The surface that the binder covered was largely helical, a stretch of hydrocarbon and aromatic side chains interspersed with charged groups and bordered by loops. It belonged to a cAMP phosphodiesterase from Synechococcales, possibly to a single domain of the enzyme. The binder was a nanobody of 118 residues, numbered here sequentially along the chain rather than by an antibody convention.

Target sequence: MVPVVMARDATDSKSASNDDIFLYSGIGSSYVCNARAAGIEFPKAVGIAAATYVQVLNGRHGGQVASAGNEKLSNEQLFAGAEFQVITGALQYCPKDVPTDVKSRVEEAIKRTKQKASE

Starting nanobody: EVQLVESGGGLVQPGGSLRLSCTASGMNYFLAETGWYRQAPGNQRELAATITNNGGTNYADSVKGRFTISRDKNTVYLQMNSLKPEDTAVYYCHLEIIRLLSDNPDYWGQGTQVTVSS

The two are predicted to dock like this:
């Protein structure tokens, strides 16, 4: 993906940029893979990673994500996005550590709500 | 807390048209299915139309060909054409957030009245 110079609006400096989101989701996914290698159960590893991600979004960015319109998002909205990103990242980085039923759930979710960005 | 902001209801003559809209912040940040349900007095709430992030649509048989659901960023629209008295109901915007490790939470708007009468 080529960075978009106009991805940030100067009036929205608080909102998490696409670069911020990429960094945070990568850290969260890496944490899950490390936690799984250390024997932590997948739901717990994801819960911790996603909650941490949400805390960063709230603390540094006021719950605002530039790609989502810069309005404050609820914790439920933030966690839903963080959970999806962290799990799909774990599928990419450490697929053997992701339970089979979770892989199936991701496939069903993608089928139901297919994202254009995957092109 | 997720807030759904609805508009577009009102009184219209048979054969007329109305366009409902529903806005929720961050719809494109998380996986979701959105849509419209309706409830006439004395009846159960029933599906009218749904739309997914990838643009897939689903319609109740009673509205096919007359209603069109669409999405533009954070706003979902229901274009209602060729309205009939039987379409009179409170229309509710519905948002279901898709979760991977738990049950999907869902949210409802406050409802907007649509009345089709002479």
């Amino acid at each position: 993906m080529v960075p978009v110079v106009m991805a940030r609006d100067a009036t929205d400096s608080k909102s998490a940029s696409n670069d911020d989101i990429f960094l945070y989701s990568g850290i969260g996914s890496s944490y899950v893979c490390n936690a799984r290698a250390a024997g932590i159960e997948f739901p717990k590893a994801v819960g911790i990673a996603a909650a941490t991600y949400v805390q960063v979004l709230n603390g540094r960015h006021g719950g605002q994500v530039a790609s989502a319109g810069n309005e404050k998002l609820s914790n439920e909205q933030l966690f839903a996005g963080a959970e999806f990103q962290v799990i799909t990242g774990a599928l990419q980085y450490c697929p053997k550590d992701v339970p089979t039923d979770v892989k199936s759930r991701v496939e069903e979710a993608i089928k139901r709500t297919k994202q254009k960005a995957s092109e | 807390e997720v807030q759904l902001v609805e508009s577009g209801g009102g009184l219209v003559q048979p054969g007329g048209s109305l366009r409902l809209s529903c806005t929720a912040s961050g719809m494109n940040y998380f996986l979701a299915e959105t849509g419209w349900y309706r409830q006439a007095p004395g009846n159960q709430r029933e599906l009218a139309a749904t739309i997914t992030n990838n643009g897939g649509t689903n319609y109740a048989d009673s509205v096919k060909g007359r209603f069109t659901i669409s999405r533009d960023k954070n706003t979902v629209y229901l274009q209602m054409n060729s309205l009939k008295p039987e379409d009179t109901a409170v229309y509710y915007c519905h948002l279901e957030i898709i979760r991977l490790l738990s049950d999907n939470p869902d949210y409802w708007g406050q409802g907007t009245q649509v009345t089709v009468s002479s």

All structures and effects on binding were computed, and none has been tested by experiment. Each variant carried one mutation and was compared with the incumbent, the best design up to that point, which stayed in place unless a variant surpassed it.

Leu100Lys, in the binder's CDR3, was expected to lower affinity for the target. The leucine had rested against the target's Phe84, Ile87, Arg105 and Val106, with a backbone hydrogen bond to Glu83. Lysine kept Ile87 and Val106, reached Ala109 and made a backbone bond to Arg105, but lost Phe84 and Glu83. A flexible, charged chain was probably a poor substitute for branched hydrocarbon in this mostly nonpolar site.

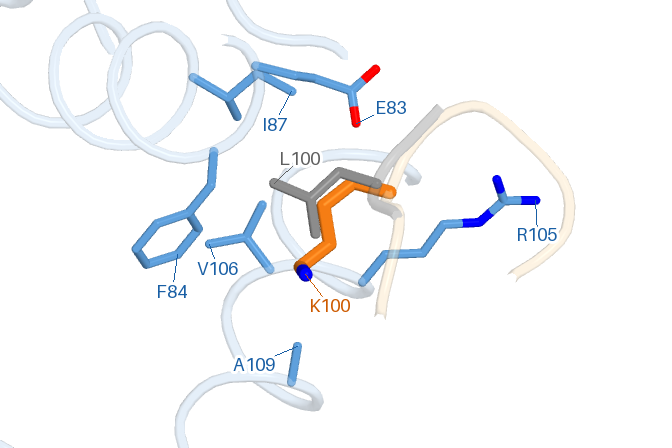
Leu100Lys, with the old side chain in gray, the new one in orange and the target's residues, including Glu83, Phe84, Ile87 and Val106, in blue. Throughout, dashed lines are the polar contacts of just the one model drawn; only those that persist from model to model count as bonds in the text.

The best estimate for Glu96Ser, also in CDR3, was that it left binding about unchanged. Serine gave up a salt bridge to the target's Arg112 and formed no lasting contact in its place. The binder's Glu33 also paired with that arginine, which may have made the bridge dispensable. Glu96 was retained.

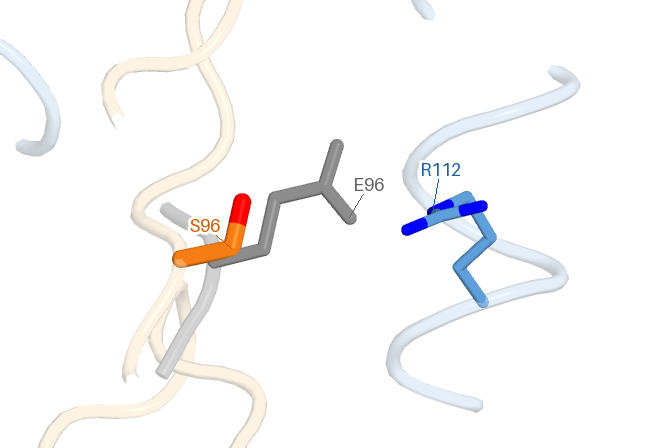
Glu96Ser beside the target's Arg112.

Calculations indicated that Arg99His, in CDR3, disfavored complex formation. Arginine had lain along the target's Phe79 and Ala80 and formed a salt bridge with Glu83. Histidine preserved the Ala80 contact and a backbone bond to Arg105, but lost Phe79 and offered Glu83 only a hydrogen bond. Being shorter and mostly uncharged, it apparently replaced neither the reach nor the charge of arginine.

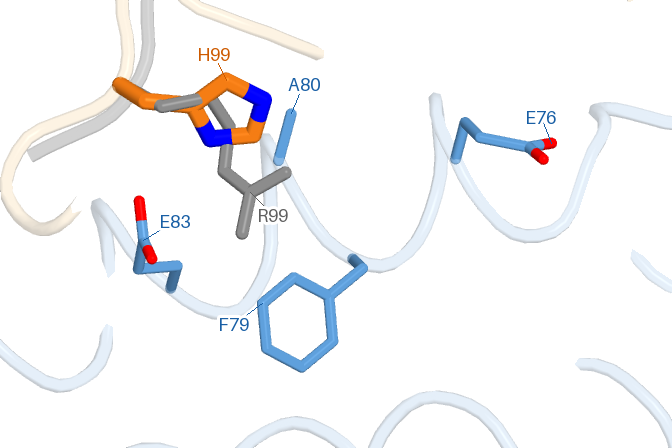
Arg99His with the target's Glu76, Phe79, Ala80 and Glu83.

After Leu101Gly, the modeled binder likely bound far more loosely. This CDR3 leucine had nestled among the target's Val46, Glu83, Ile87 and Val102, and without it no reliable bound arrangement emerged. Glycine presumably left a hydrophobic pocket empty while also making the loop more flexible.

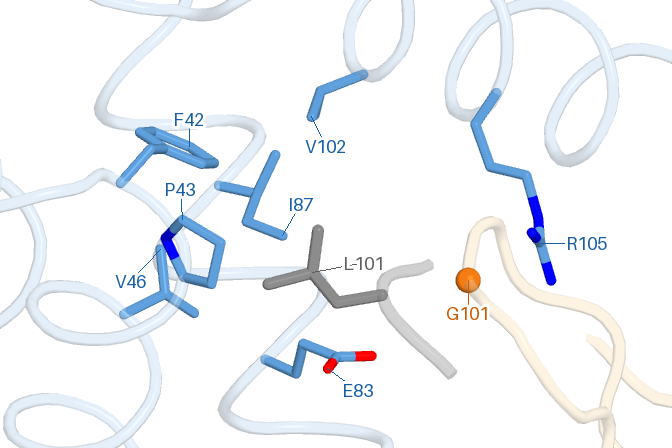
Leu101Gly, with the variant laid onto the earlier design's pose near the target's Phe42, Pro43, Val46, Ile87 and Val102.

Leu100Trp, in CDR3, was expected to reduce affinity sharply. The leucine's fit against the target's Phe84, Ile87, Arg105 and Val106 gave way to a placement too uncertain to interpret. The bulky indole may simply have had no room. Together with the lysine variant, this suggested a site selective for size and shape as well as nonpolar character.

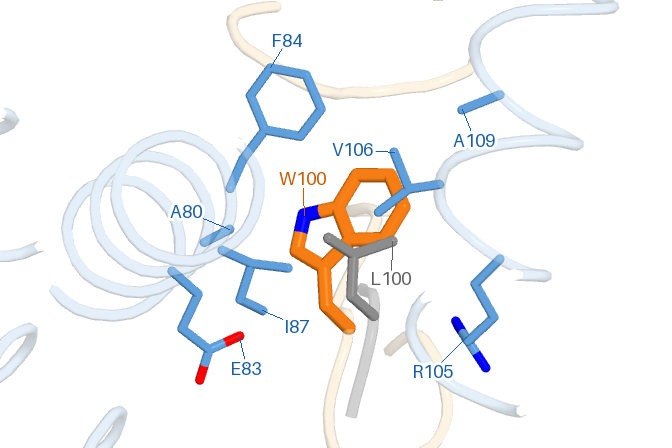
Leu100Trp among the target's Glu83, Phe84, Ile87, Arg105 and Val106.

For Tyr107Leu, toward the end of CDR3, the models suggested weaker binding. Tyrosine had only grazed the target's Glu76, and leucine made no persistent contact. So small a change at the interface hardly explained the result, though the aromatic ring might have helped support the loop.

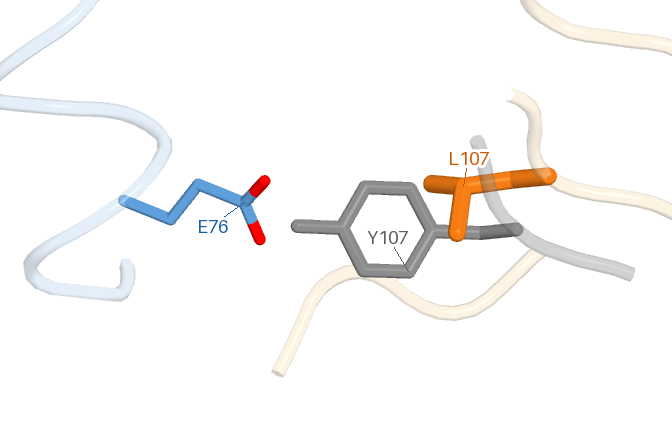
Tyr107Leu near the target's Glu76.

Gly26Arg, in CDR1, was calculated to disfavor association. Glycine had lain at the fringe of the target's Ala68 and Leu73, whereas arginine leaned on Ser74 and made a backbone hydrogen bond to Gln77. Meanwhile the binder's Val2 lost its contact with Gln77, and its Ser25 lost hydrogen bonds to Glu71 and Gln77. Accommodating the long side chain seemed to cost the neighbors more than it returned.

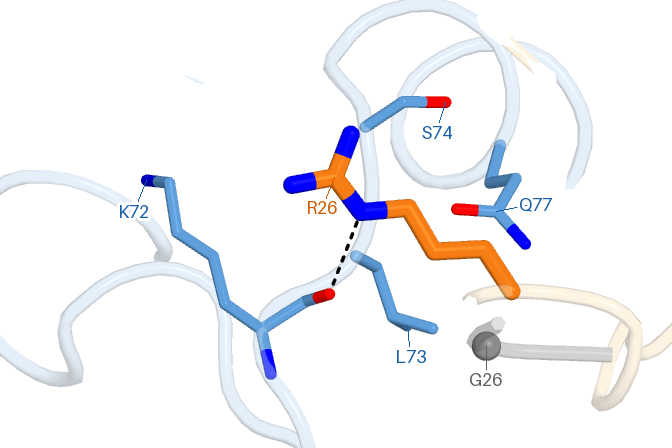
Gly26Arg, with the old binder laid onto the new pose beside the target's Lys72, Leu73, Ser74 and Gln77.

With Asn54Gly in CDR2, the binder likely bound more tightly, according to the prediction. Asparagine had rested against the target's Thr113, and glycine instead formed a hydrogen bond with that residue, backbone to backbone. Lacking a side chain, glycine can approach closely and adopt angles that other residues resist, either of which could have allowed the bond. This variant became the incumbent.

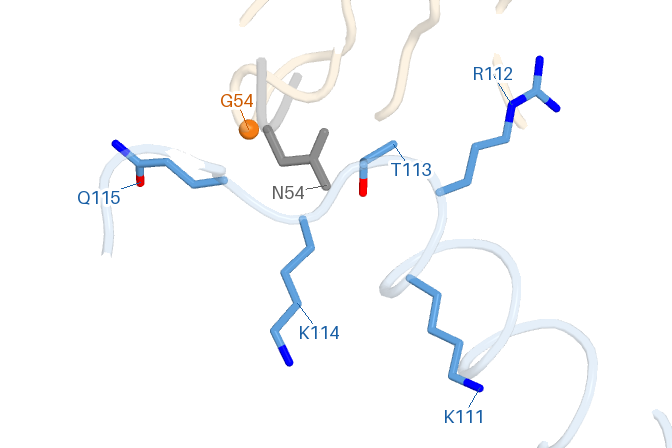
Asn54Gly beside the target's Arg112, Thr113 and Lys114.

Tyr29Glu, in CDR1, was expected to diminish affinity. The tyrosine had spread across the target's Val65, Ala68, Leu73, Leu78 and Gly81, of which glutamate retained only Ala68. The likely cost was twofold: a broad nonpolar contact disappeared, and a carboxylate arrived where little could compensate for its charge.

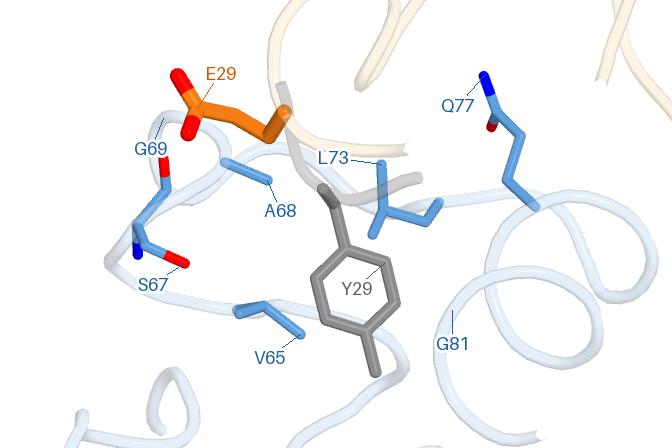
Tyr29Glu with the target's Val65, Ala68, Leu73 and Gly81.

The estimate for Thr52Leu, in CDR2, was that it weakened binding. Leucine extended the threonine's contact with the target's Thr113 to include Arg112. However, the backbone bond from the binder's Gly54 vanished, as did the contacts of its Leu31 with Thr113 and its Ile98 with Arg112. The larger side chain may have propped the two surfaces apart.

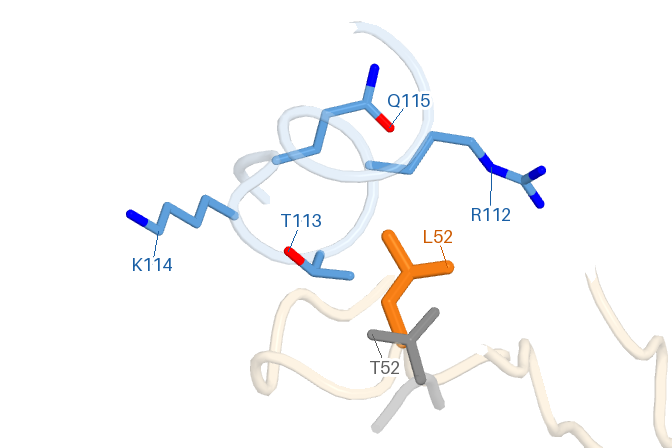
Thr52Leu against the target's Arg112 and Thr113.

Calculations indicated that Phe30Gly, in CDR1, was roughly neutral toward complex formation. The ring had covered the target's Gln77 and Ala80, while glycine merely brushed Gly81. The binder's Ser25 also lost its bond to Glu71, and its Arg99 lost touch with Phe79. The contacts did not explain why these losses were tolerated, and Phe30 stayed.

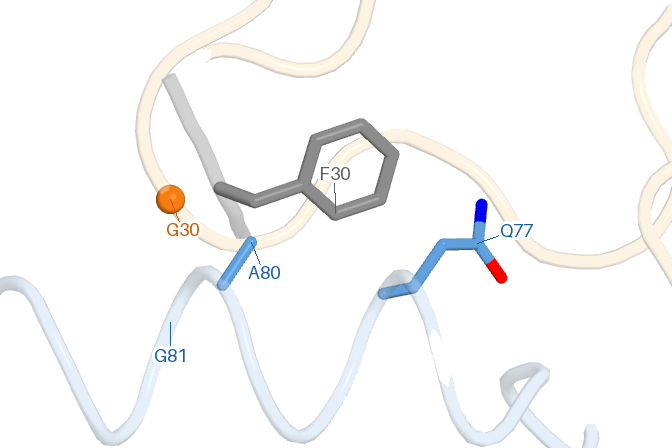
Phe30Gly near the target's Gln77, Ala80 and Gly81.

After Gly54Asp, the binder was predicted to bind more loosely. The backbone hydrogen bond from CDR2 to the target's Thr113 was lost, leaving only a glancing contact. Aspartate resembles the original asparagine in size, and the lack of that bond with both suggested that a side chain here hindered the close approach.

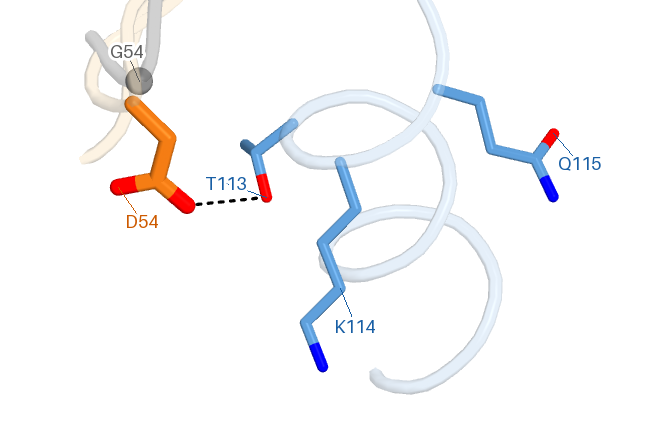
Gly54Asp beside the target's Thr113, Lys114 and Gln115.

Leu101Arg, in CDR3, was expected to lower affinity greatly. In the incumbent, leucine sat among the target's Phe42, Pro43, Val46, Ile87 and Val102. Arginine touched Pro43, Val46, Glu83 and Ile87 and hydrogen-bonded to the Pro43 backbone, but lost Phe42 and Val102. New bonds from the binder's Tyr29 to the backbone of Leu78 and Ala82 did not rescue it. Like glycine, arginine seemingly failed to supply the nonpolar filling this pocket needed, and it brought a charge that is costly to bury.

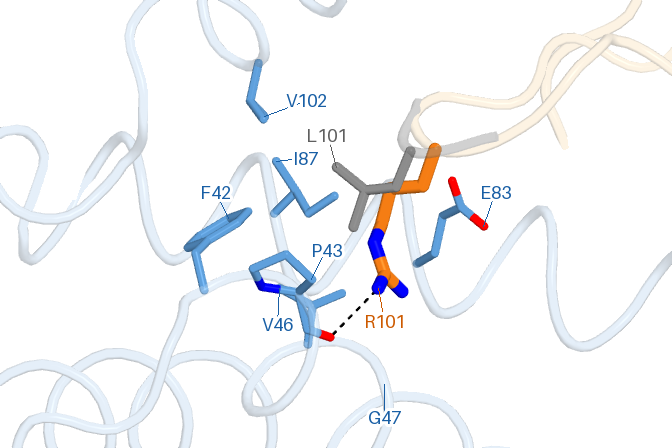
Leu101Arg among the target's Phe42, Pro43, Val46, Ile87 and Val102.

Arg99His, now made in the CDR3 of the Gly54 incumbent, was estimated to weaken binding severely. Here arginine had formed salt bridges with the target's Glu76 as well as Glu83. Histidine again kept Ala80, the backbone bond to Arg105 and a hydrogen bond to Glu83, but lost Phe79 and the ion pairs. The added pairing with Glu76 may explain why the penalty was larger in this background.

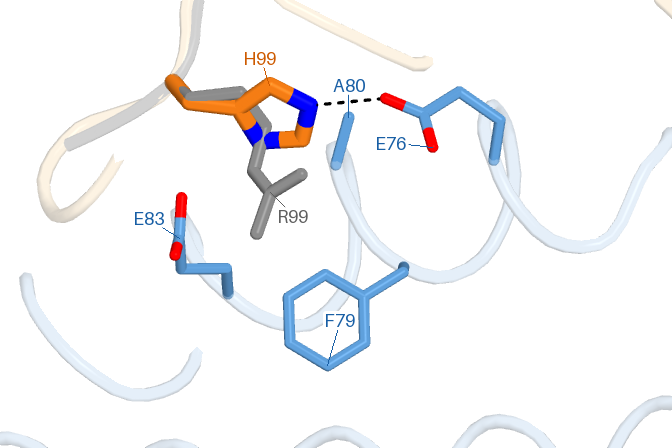
Arg99His with the target's Glu76, Phe79, Ala80 and Glu83.

Calculations indicated that Asn28Asp, in CDR1, favored complex formation. Asparagine had hydrogen-bonded to the backbone of the target's Ser67, whereas aspartate made no consistent contact. The only gain was a distant one, a closer fit of the binder's Arg99 against Glu83, so the contacts gave no clear reason for the result. The mutation joined Gly54 in the new incumbent.

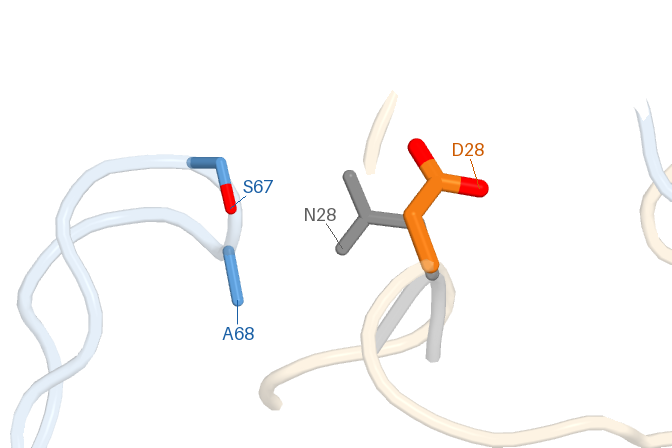
Asn28Asp near the target's Ser67 and Ala68.

After Tyr107Arg, in CDR3, the modeled binder likely held the target less firmly. Where tyrosine had skimmed the target's Glu76, arginine formed a salt bridge, and the binder's Ser25 and Ile97 gained contacts with Gln77 and Glu76, respectively. But its Arg99 lost its own bridge to Glu76, so one ion pair had merely replaced another. Since leucine had also fared worse here, the tyrosine ring itself may have mattered.

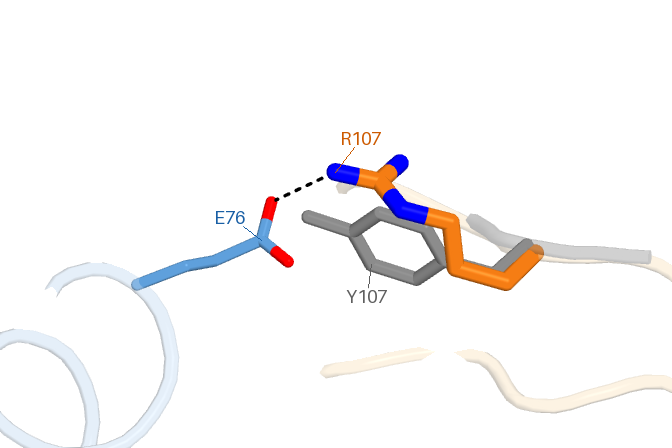
Tyr107Arg beside the target's Glu76.

Thr34Ile, in CDR1, was expected to raise affinity. Neither residue made sustained contact with the target, so the interface offered no direct explanation. Isoleucine keeps the branched shape of threonine while replacing its hydroxyl with hydrocarbon, and it might have steadied the loop from within the nanobody. It was carried forward with Asp28 and Gly54.

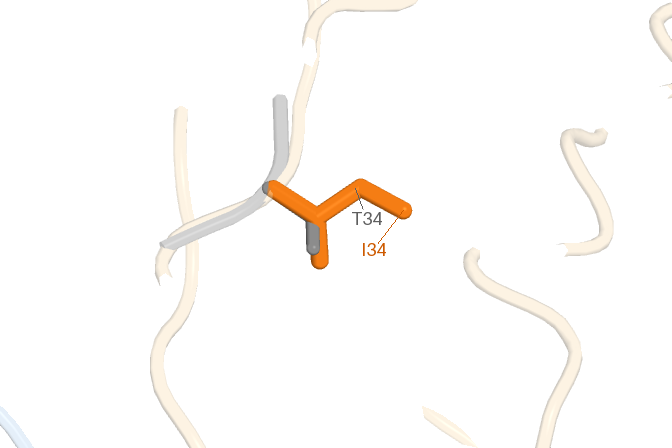
Thr34Ile, with no target residue close enough to be drawn.

The models suggested that Phe30Thr, in CDR1, weakened binding. Threonine touched the target's Gln77 and Ala80, as phenylalanine had. Elsewhere the binder's Tyr29 gained contact with Gln77, while its framework residue Asn74 lost a hydrogen bond to the Ala68 backbone. Because glycine had been tolerated, albeit in an earlier incumbent, loss of the ring alone was an unconvincing cause. A branched residue may instead have shifted the loop.

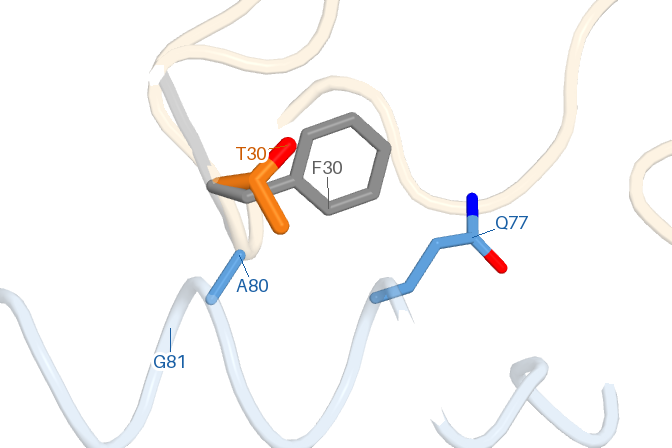
Phe30Thr with the target's Gln77, Ala80 and Gly81.

Gly56Ser, in CDR2, was calculated to be about neutral toward association. Glycine had made faint contact with the target's Gln115, Lys116 and Ala117, and serine made equally faint contact with Arg112, Thr113 and Lys114. This edge of the interface appeared to have room for a small side chain without rewarding it, and the incumbent stood.

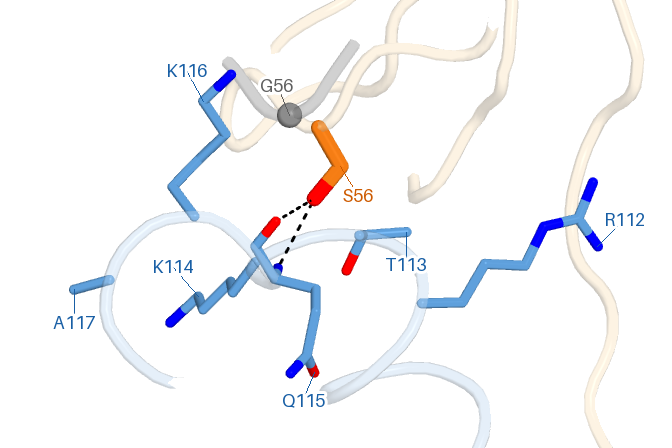
Gly56Ser near the target's residues Arg112 through Ala117.

The best design overall thus carried Asn28Asp, Thr34Ile and Asn54Gly. It was predicted to bind far better than the starting nanobody, and its interface was modeled with confidence.

Final nanobody: EVQLVESGGGLVQPGGSLRLSCTASGMDYFLAEIGWYRQAPGNQRELAATITNGGGTNYADSVKGRFTISRDKNTVYLQMNSLKPEDTAVYYCHLEIIRLLSDNPDYWGQGTQVTVSS

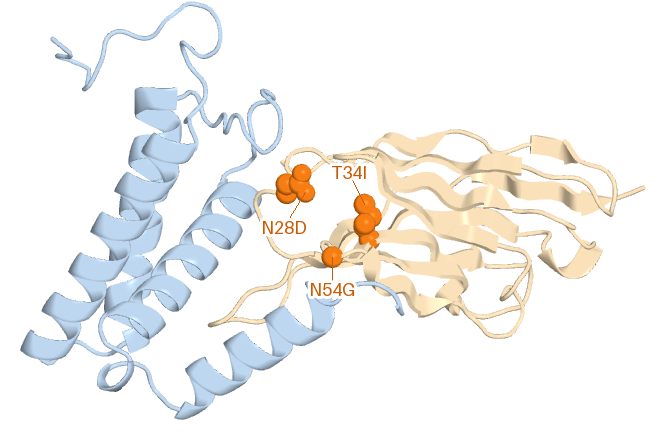
The whole final complex, with the target in pale blue, the binder in pale orange and the side chains that differ from the start as orange spheres.

Taken together, the predictions favored a binder anchored by CDR3. They called for a medium-sized aliphatic side chain, leucine, both at position 100, against the target's Phe84, Ile87 and Val106, and at position 101, among its Phe42, Pro43, Val46, Ile87 and Val102. Position 99 needed the length and positive charge of arginine to lie along Phe79 and pair with Glu83. In CDR1, the models favored tyrosine at position 29 over the target's nonpolar Val65, Leu73 and Leu78. In CDR2, they preferred a compact threonine at 52 and glycine at 54, letting the backbone meet the target's Thr113. Aspartate at 28, isoleucine at 34 and tyrosine at 107 were also preferred, although they made little or no direct contact.

The changes to avoid, by the same predictions, were a charge at binder positions 29, 100 or 101, an oversized ring at 100, an emptied pocket at 101, histidine at 99, threonine at 30, and added bulk at 26, 52 or 54. Positions 56 and 96 accepted serine, and position 30 accepted glycine. A new salt bridge or nonpolar contact brought no predicted benefit when it displaced the interactions of neighboring residues.